# Mutating a minibinder against Dopa 4,5-dioxygenase

The target was Dopa 4,5-dioxygenase from Agaricomycetidae.

Target sequence: MISWLERSALCQSISLTPSLQSSPCHHASPTHPHKPGRQIPPGPQSPFYHHFPKPIDESNNGFDFHVYYRADDPPEFQYAKDLHEKIRREFPELRIYKVWDKPVGPHTLAMFEVNTFNPHQTGTLFSWLVVNRGPCSVLVHPNTGNAFKDHTELAAWIGTPLSLDIEFLKSH

Starting minibinder sequence: MTPEDEERLERILEEAAAAGNPLWTVQVVIDWFKDIVNFGGLSPAEALEAIEETLELERRAAQ

Backbone model:
């Protein structure tokens, strides 16, 4: 939570734009469905199109997506079940876990988990969930071997961030 | 863990090995079982039910 607020504040600086240093961070031109947003250079693509940056553990799924919902709210719970099925049908190559009906581990709300294994899958699922998640907040975090950092400093949220059980994470 | 739970886990692992699904290898199932019990704070029986439910759905989707 704290790292997200600090990062957002720095990104809002008119005098400072740390994101200017990210060469893969570009925006697509919205002009034509088959036209790329800019000319692609003739040389090889960045290796980060195919490999996660360190310290993300590439020997396993690089990212976990946790989709949260209120299981005590029948319309929202049903939305989550339908979303789970849509993800399973749309992305059969991704590992997807059962829909929980209660909080487990550090998660303070019911959720289900989806794993991605490369940068392409991670970016694809991210953008798909931005538009399809409905009322469900999504935690996106890497797997680096440090669960506390993975769920805090290294985490991203789609939608409203939730509080996690921080003390549980520290005992991991 | 009861002997019944151990037999149930053994059957699950045998089925995972036979299925050959690269998403749900024997090691992935073992790791998830440990995560549910140790990280999730649930009983072995609850872990086995969750794993069986997920693997059943995966098996049917692969048909």
């Amino acid at each position: 939570m704290i790292s997200w607020l600090e990062r957002s504040a720095l990104c809002q600086s008119i005098s400072l734009t740390p994101s200017l240093q990210s060469s893969p961070c570009h925006h697509a031109s919205p002009t034509h469905p088959h036209k790329p947003g800019r000319q692609i250079p003739p040389g090889p693509q960045s290796p980060f199109y195919h490999h996660f940056p360190k310290p993300i553990d590439e020997s396993n799924n690089g990212f976990d997506f946790h989709v949260y919902y209120r299981a005590d709210d029948p319309p929202e719970f049903q939305y989550a079940k339908d979303l789970h099925e849509k993800i399973r049908r749309e992305f059969p190559e991704l590992r997807i876990y059962k829909v929980w009906d209660k909080p487990v581990g550090p998660h303070t709300l019911a959720m289900f988990e989806v794993n991605t294994f490369n940068p392409h899958q991670t970016g694809t699922l991210f953008s798909w969930l931005v538009v399809n998640r409905g009322p469900c907040s999504v935690l996106v975090h890497p797997n680096t071997g440090n669960a506390f950092k993975d769920h805090t400093e290294l985490a991203a949220w789609i939608g409203t961030p939730l509080s996690l059980d921080i003390e549980f994470l520290k005992s991991h | 863990m009861t002997p019944e739970d151990e037999e149930r886990l053994e059957r699950i692992l045998e089925e995972a090995a036979a299925a050959g699904n690269p998403l749900w290898t024997v090691q992935v199932v073992i790791d998830w079982f440990k995560d549910i019990v140790n990280f999730g704070g649930l009983s072995p029986a609850e872990a086995l039910e969750a794993i069986e439910e997920t693997l059943e759905l995966e098996r049917r989707a692969a048909q």

Every structure described here, and every judgment of whether a mutation strengthened, weakened or maintained binding, was computed rather than measured.

Trial 1. The first mutation was L to E at position 57, in the binder's third helix, where the leucine only grazed the target's H84 and R88. The modelled interface improved, and this design became the current lead. E57 formed a salt bridge with R88, and the binder's A61 also came to rest against that arginine. A negative charge probably suited this positive spot better than a hydrophobic side chain that had found little to pack against.

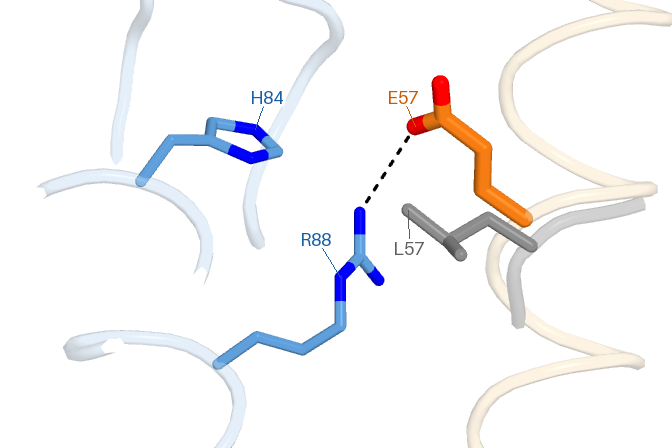
L to E at position 57 near the target's H84 and R88, with the old side chain in gray, the new one in orange and target residues in blue. Throughout, dashed lines are the polar contacts of just the one model drawn; the text goes by what most predictions agree on, which may be fewer bonds.

Trial 2. In the second helix, D to K at position 35 reversed the charge of a residue with no stable target contact. Predicted binding was essentially unchanged, so the current lead stayed. The lysine found no partner either, which may explain why the sign of the charge mattered so little.

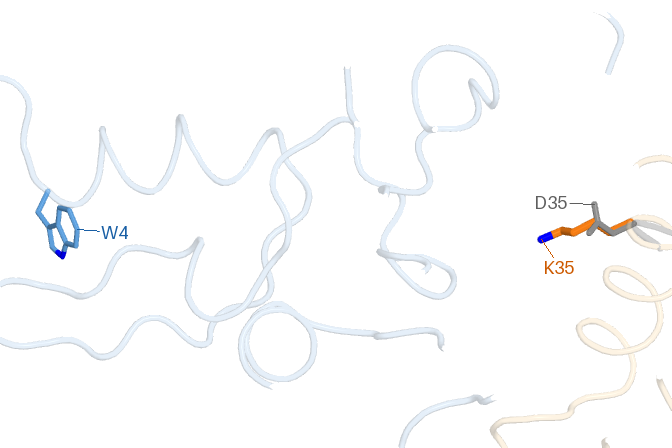
D to K at position 35, shown with the target's W4.

Trial 3. The mutation E to D at position 57 shortened the side chain that formed the salt bridge with the target's R88. It was expected to preserve affinity and was not adopted. The aspartate only brushed R88, so the salt bridge itself appeared dispensable. The earlier gain may have owed something to placing a polar or negative group near the arginine, even without close pairing.

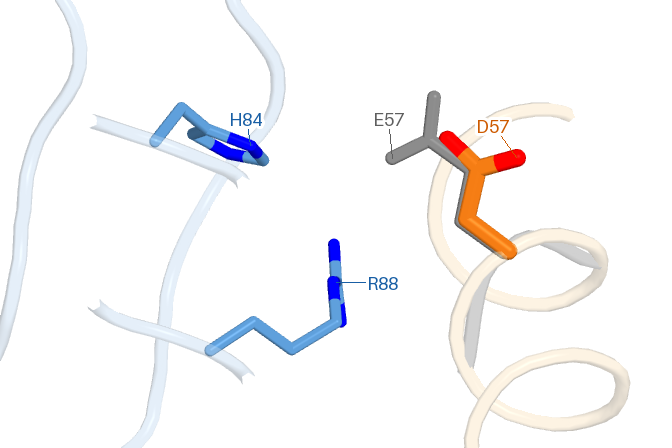
E to D at position 57, with the target's H84 and R88.

Trial 4. Next came A to V at position 50, a third-helix residue that lay against the target's W100. This was predicted to diminish binding sharply, and the current lead was retained. The valine touched the target's K98 instead of W100, while the binder's E53 lost its salt bridge to K98. The binder's W32 and L42 also parted from the target's K98 and K102, respectively. Valine branches close to the backbone, and its extra bulk probably did not fit where the helix approached the target so closely.

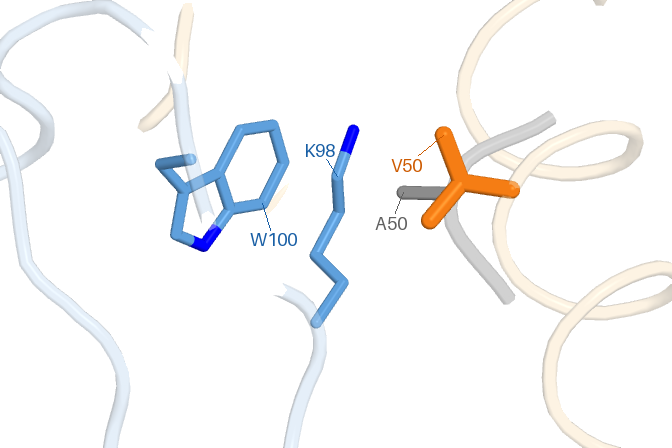
A to V at position 50, with the target's K98 and W100.

Trial 5. In the second helix, F to M at position 39 replaced an aromatic ring that contacted the target's P106, F168, L169 and H172. The modelled interface neither improved nor deteriorated, and the current lead stood. Of those partners, the flexible methionine kept only H172. The phenylalanine's broad contact therefore seemed to contribute less than its extent suggested.

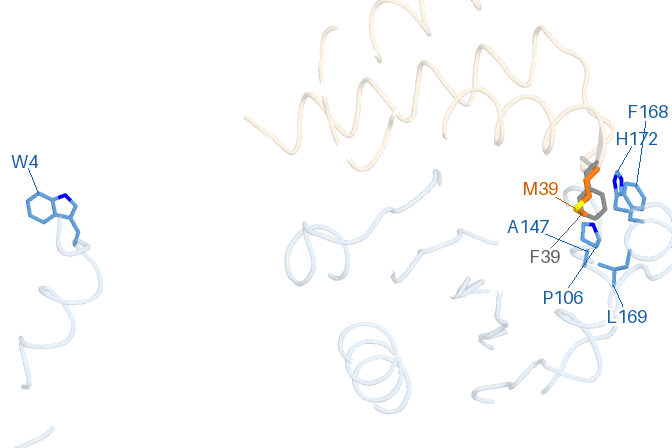
F to M at position 39, with target residues including P106, F168, L169 and H172.

Trial 6. The mutation W to Y at position 32, also in the second helix, altered a residue that rested on the target's Y97 and K98. Affinity was expected to hold steady, and the tryptophan was kept. The tyrosine still packed against Y97 but no longer against K98, which gained a packing contact from the binder's E53. A smaller aromatic ring was apparently enough to cover Y97.

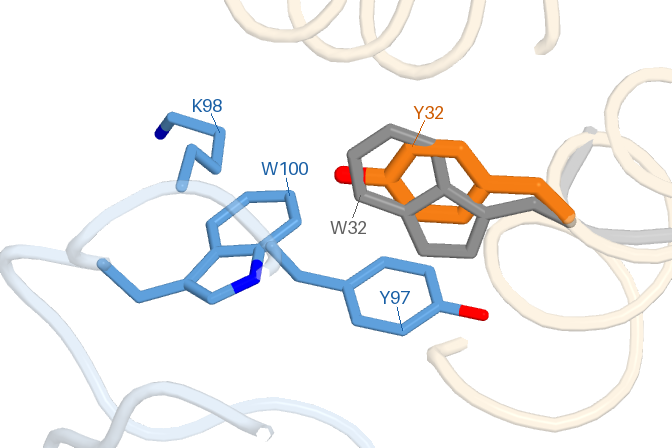
W to Y at position 32, with the target's Y97, K98 and W100.

Trial 7. In the loop between the first and second helices, L to F at position 23 changed a residue nestled among the target's E93, L94, R95 and F117, with a backbone hydrogen bond to R95. The modelled interface deteriorated markedly, and the mutation was discarded. The phenylalanine kept the hydrogen bond and most of the neighbors but lost L94. Since both side chains are hydrophobic, shape was the likely problem: a broad, rigid ring may not have settled into a site that accommodated leucine.

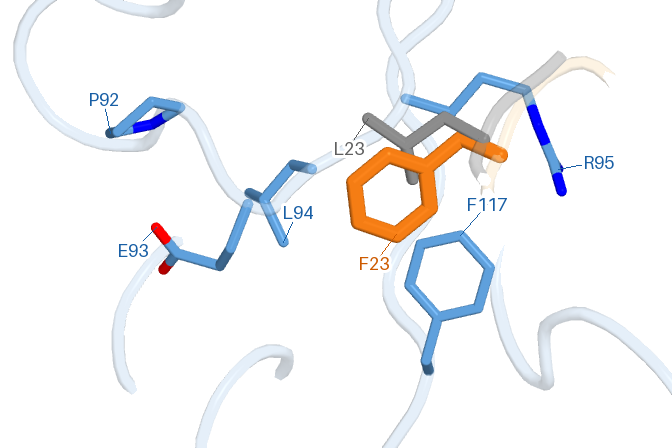
L to F at position 23, with the target's P92, E93, L94, R95 and F117.

Trial 8. The mutation K to W at position 34 placed a large aromatic group on the second helix, where the lysine had no persistent contact with the target. It was predicted to leave binding about the same and was not carried forward. The tryptophan made no lasting contact either, and hydrophobic bulk presumably offered little without a target surface to cover.

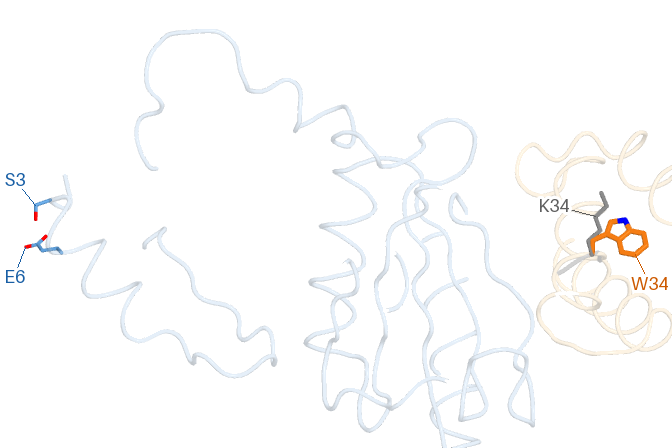
K to W at position 34, shown with the target's S3 and E6.

Trial 9. With F to E at position 39, a charged side chain replaced the ring that lay against the target's P106, F168, L169 and H172. No real change in affinity was expected, and the current lead remained. Like methionine, the glutamate touched only H172. Tolerance of such different chemistry suggested that this position was not a tightly buried hydrophobic anchor.

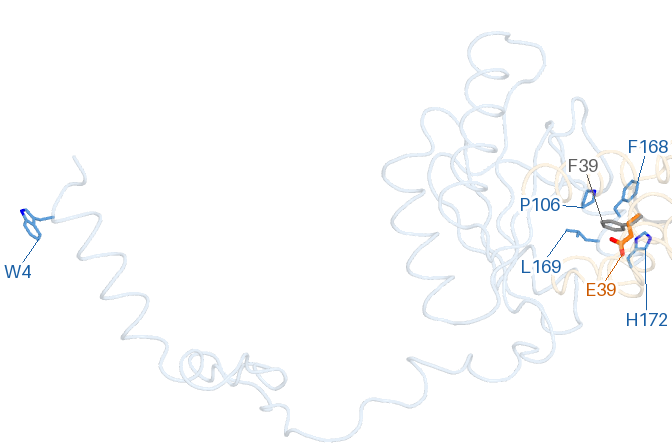
F to E at position 39, with target residues including P106, F168, L169 and H172.

Trial 10. In the loop between the second and third helices, L to M at position 42 changed a residue that packed against the target's W100 and K102. The mutation was expected to reduce affinity, so the leucine stayed. Methionine kept both partners and also reached the target's V104, while the binder's A61 lost touch with the target's R88. The local contacts did not explain the decline, although the more flexible chain may have been costlier to hold in place.

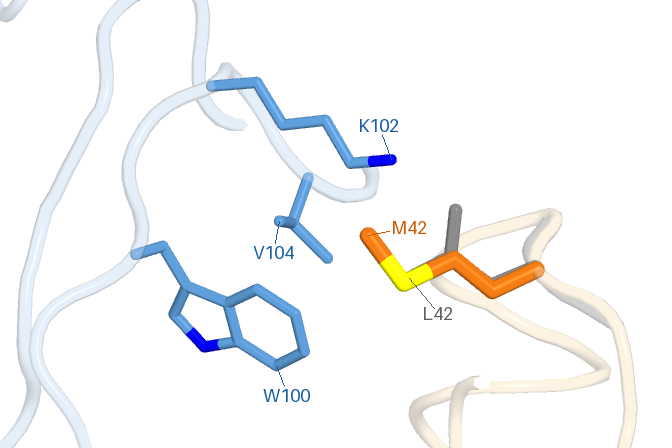
L to M at position 42, with the target's W100, K102 and V104.

Trial 11. The mutation N to K at position 38 lengthened a second-helix side chain that only skimmed the target's H172. Predicted binding stayed level, and the current lead was unchanged. The lysine had no steady partner. Elsewhere, the binder's W32 and L42 lost their contacts with the target's K98 and K102, while its E53 and T54 gained contacts with K98. Such small rearrangements could evidently occur with little net effect.

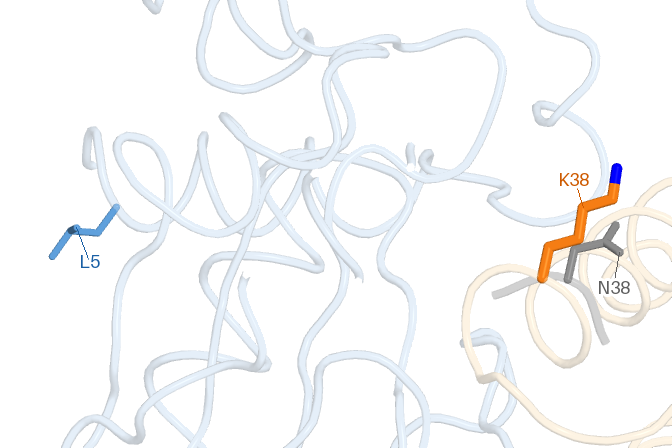
N to K at position 38, shown with the target's L5.

Trial 12. The mutation F to Y at position 39 added a hydroxyl group to the ring that touched the target's P106, F168, L169 and H172. The modelled interface was about as good as before, and the phenylalanine was retained. The tyrosine packed only against F168. Methionine, glutamate and tyrosine had now each given up much of the original contact without a clear penalty, implying that little depended on it.

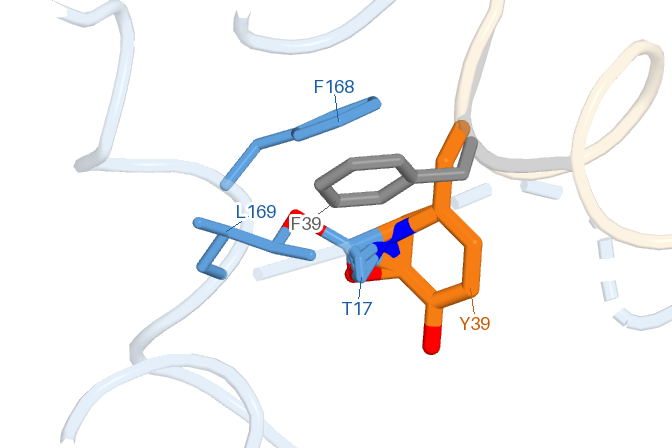
F to Y at position 39, with the old binder laid onto the new pose and the target's T17, F168 and L169 drawn.

Trial 13. At the end of the second helix, G to W at position 40 put the largest side chain in place of a glycine that made only glancing contact with the target's V104 and G105. This was predicted to boost binding, and the design, which also carried E57, became the current lead. The tryptophan packed against the target's W100, V104, G105 and M111. Its ring probably covered a largely hydrophobic patch that glycine had left open. Elsewhere, the binder's E53 and T54 gained contacts with the target's K98, while its W32, I36 and L42 lost those with K98, W100 and K102, respectively.

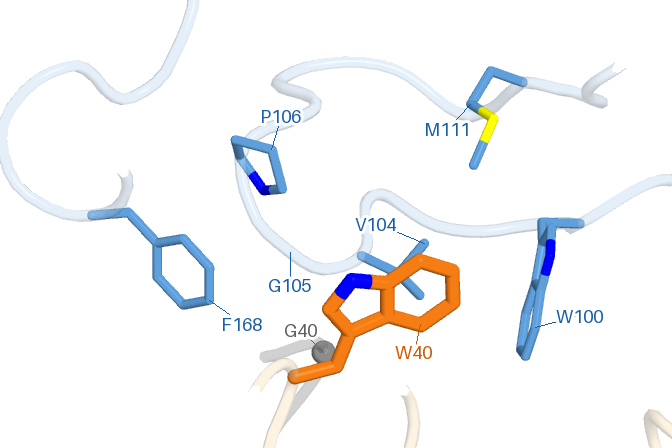
G to W at position 40, with target residues including W100, V104, G105 and M111.

Trial 14. The mutation E to R at position 57 reversed the charge of the residue paired with the target's R88. It was expected to leave affinity much as it was, and the glutamate stayed. The new arginine packed against R88 despite their like charges and formed a hydrogen bond to the backbone of the target's I96, while the binder's E58 lost its own salt bridge to R88. The new contacts may have offset the repulsion. A negative charge was apparently not required at position 57.

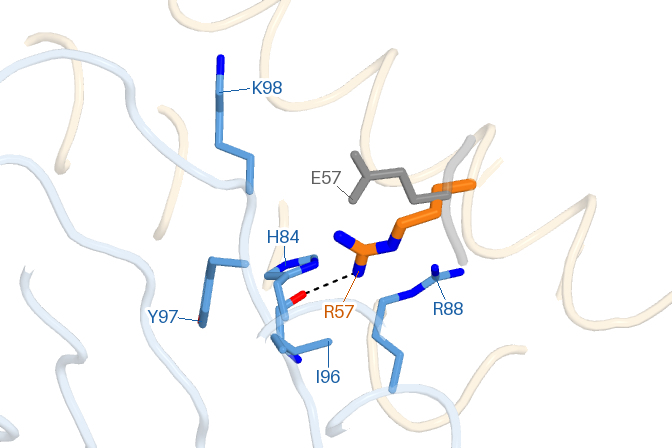
E to R at position 57, with the target's H84, R88, I96, Y97 and K98.

Trial 15. In the third helix, E to L at position 46 removed the acid that formed a salt bridge with the target's K102. Binding was predicted to be maintained, and the current lead was kept. The leucine made only faint contact with K102. Salt bridges exposed to water often contribute little, because each charge is well hydrated without its partner, and that may have applied here.

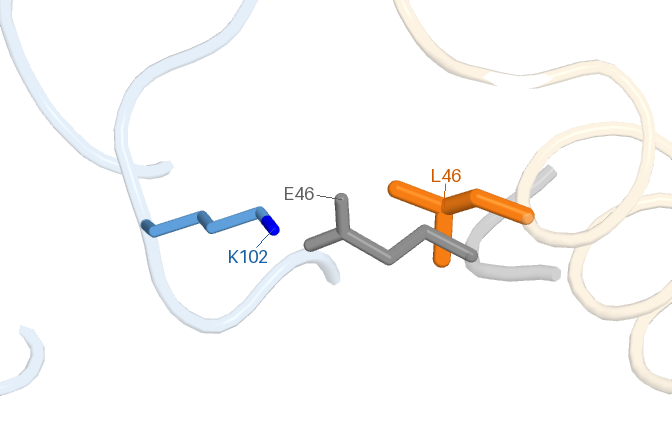
E to L at position 46, with the target's K102.

Trial 16. The mutation E to Q at position 57 swapped the acid bridging to the target's R88 for a neutral amide of similar size. The modelled interface held its ground, and the current lead did not change. Glutamine formed a hydrogen bond with R88. Aspartate, arginine and glutamine had each matched glutamate, while only leucine had fared worse, suggesting that this site favored polarity more than a particular charge.

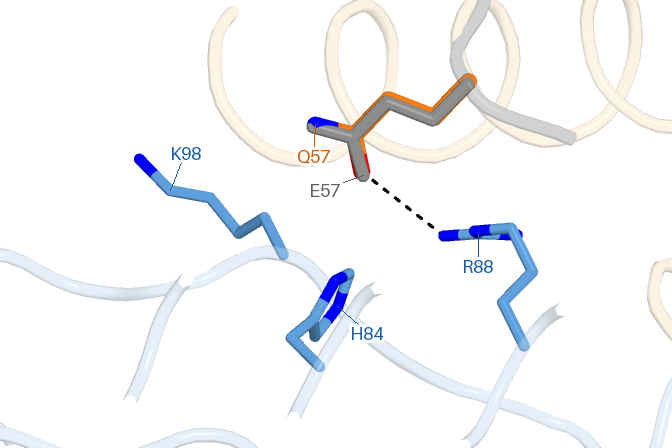
E to Q at position 57, with the target's H84, R88 and K98.

Trial 17. In the first helix, A to V at position 16 enlarged a residue that had no consistent target contact. Expected affinity was unaffected, and the alanine was retained. The valine also stayed clear of the target. The same substitution had been very costly at position 50, probably because there it had to fit within the interface.

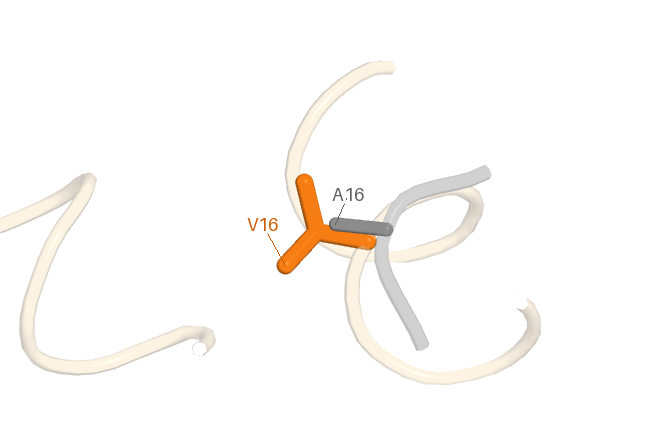
A to V at position 16, with no target residue close enough to be drawn.

Trial 18. The mutation E to Q at position 58 neutralized another third-helix glutamate that formed a salt bridge with the target's R88. Predicted binding remained about the same, and the mutation was not taken up. The glutamine made no stable contact. With the binder's E57 still available to pair with R88, the neighboring salt bridge was probably redundant.

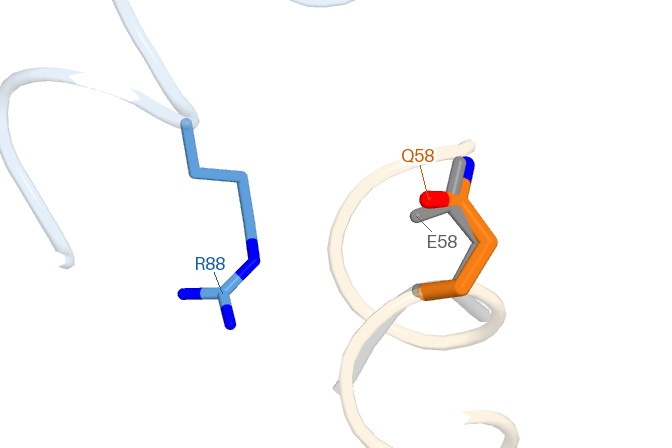
E to Q at position 58, with the target's R88.

The best design overall came from trial 13 and combined L to E at position 57 with G to W at position 40. It was predicted to bind far better than the starting design, and its interface was modelled with confidence.

Final minibinder sequence: MTPEDEERLERILEEAAAAGNPLWTVQVVIDWFKDIVNFWGLSPAEALEAIEETLEEERRAAQ

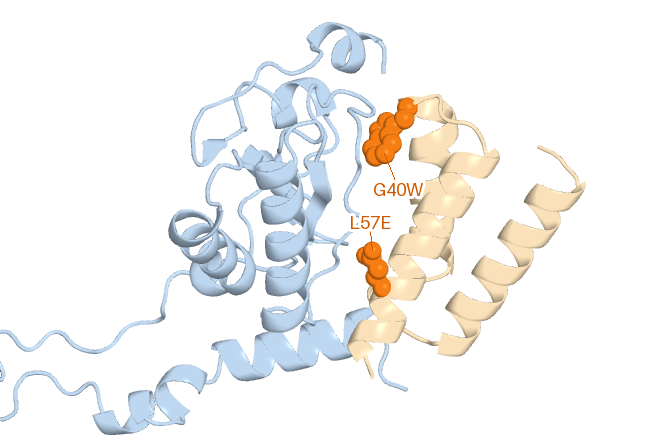
The whole final complex, with the target in pale blue, the binder in pale orange and the side chains that differ from the start as orange spheres.

Against this target, the predictions favored close-fitting hydrophobic contacts along the loop running from E93 to G105. The binder's position 23 did best with leucine, set against the target's E93, L94, R95 and F117. Around the target's W100, they favored a large aromatic side chain at binder position 40 that also reached V104 and M111, a leucine at 42 and a small alanine at 50. Either tryptophan or tyrosine at binder position 32 served to cover the target's Y97. The binder's W24, V28, E53 and T54 also engaged the target's R95, Y97 and K98, but their side-chain preferences were not tested.

Beside the target's R88, the predictions favored a polar residue of any charge over leucine at binder position 57. The individual salt bridges from positions 46, 57 and 58 appeared dispensable, position 39 accepted varied chemistry, and mutations at 16, 34, 35 and 38 offered no predicted gain. The changes to avoid were above all added bulk at the apparently snug sites, phenylalanine at 23 and valine at 50, and to a lesser degree methionine at 42.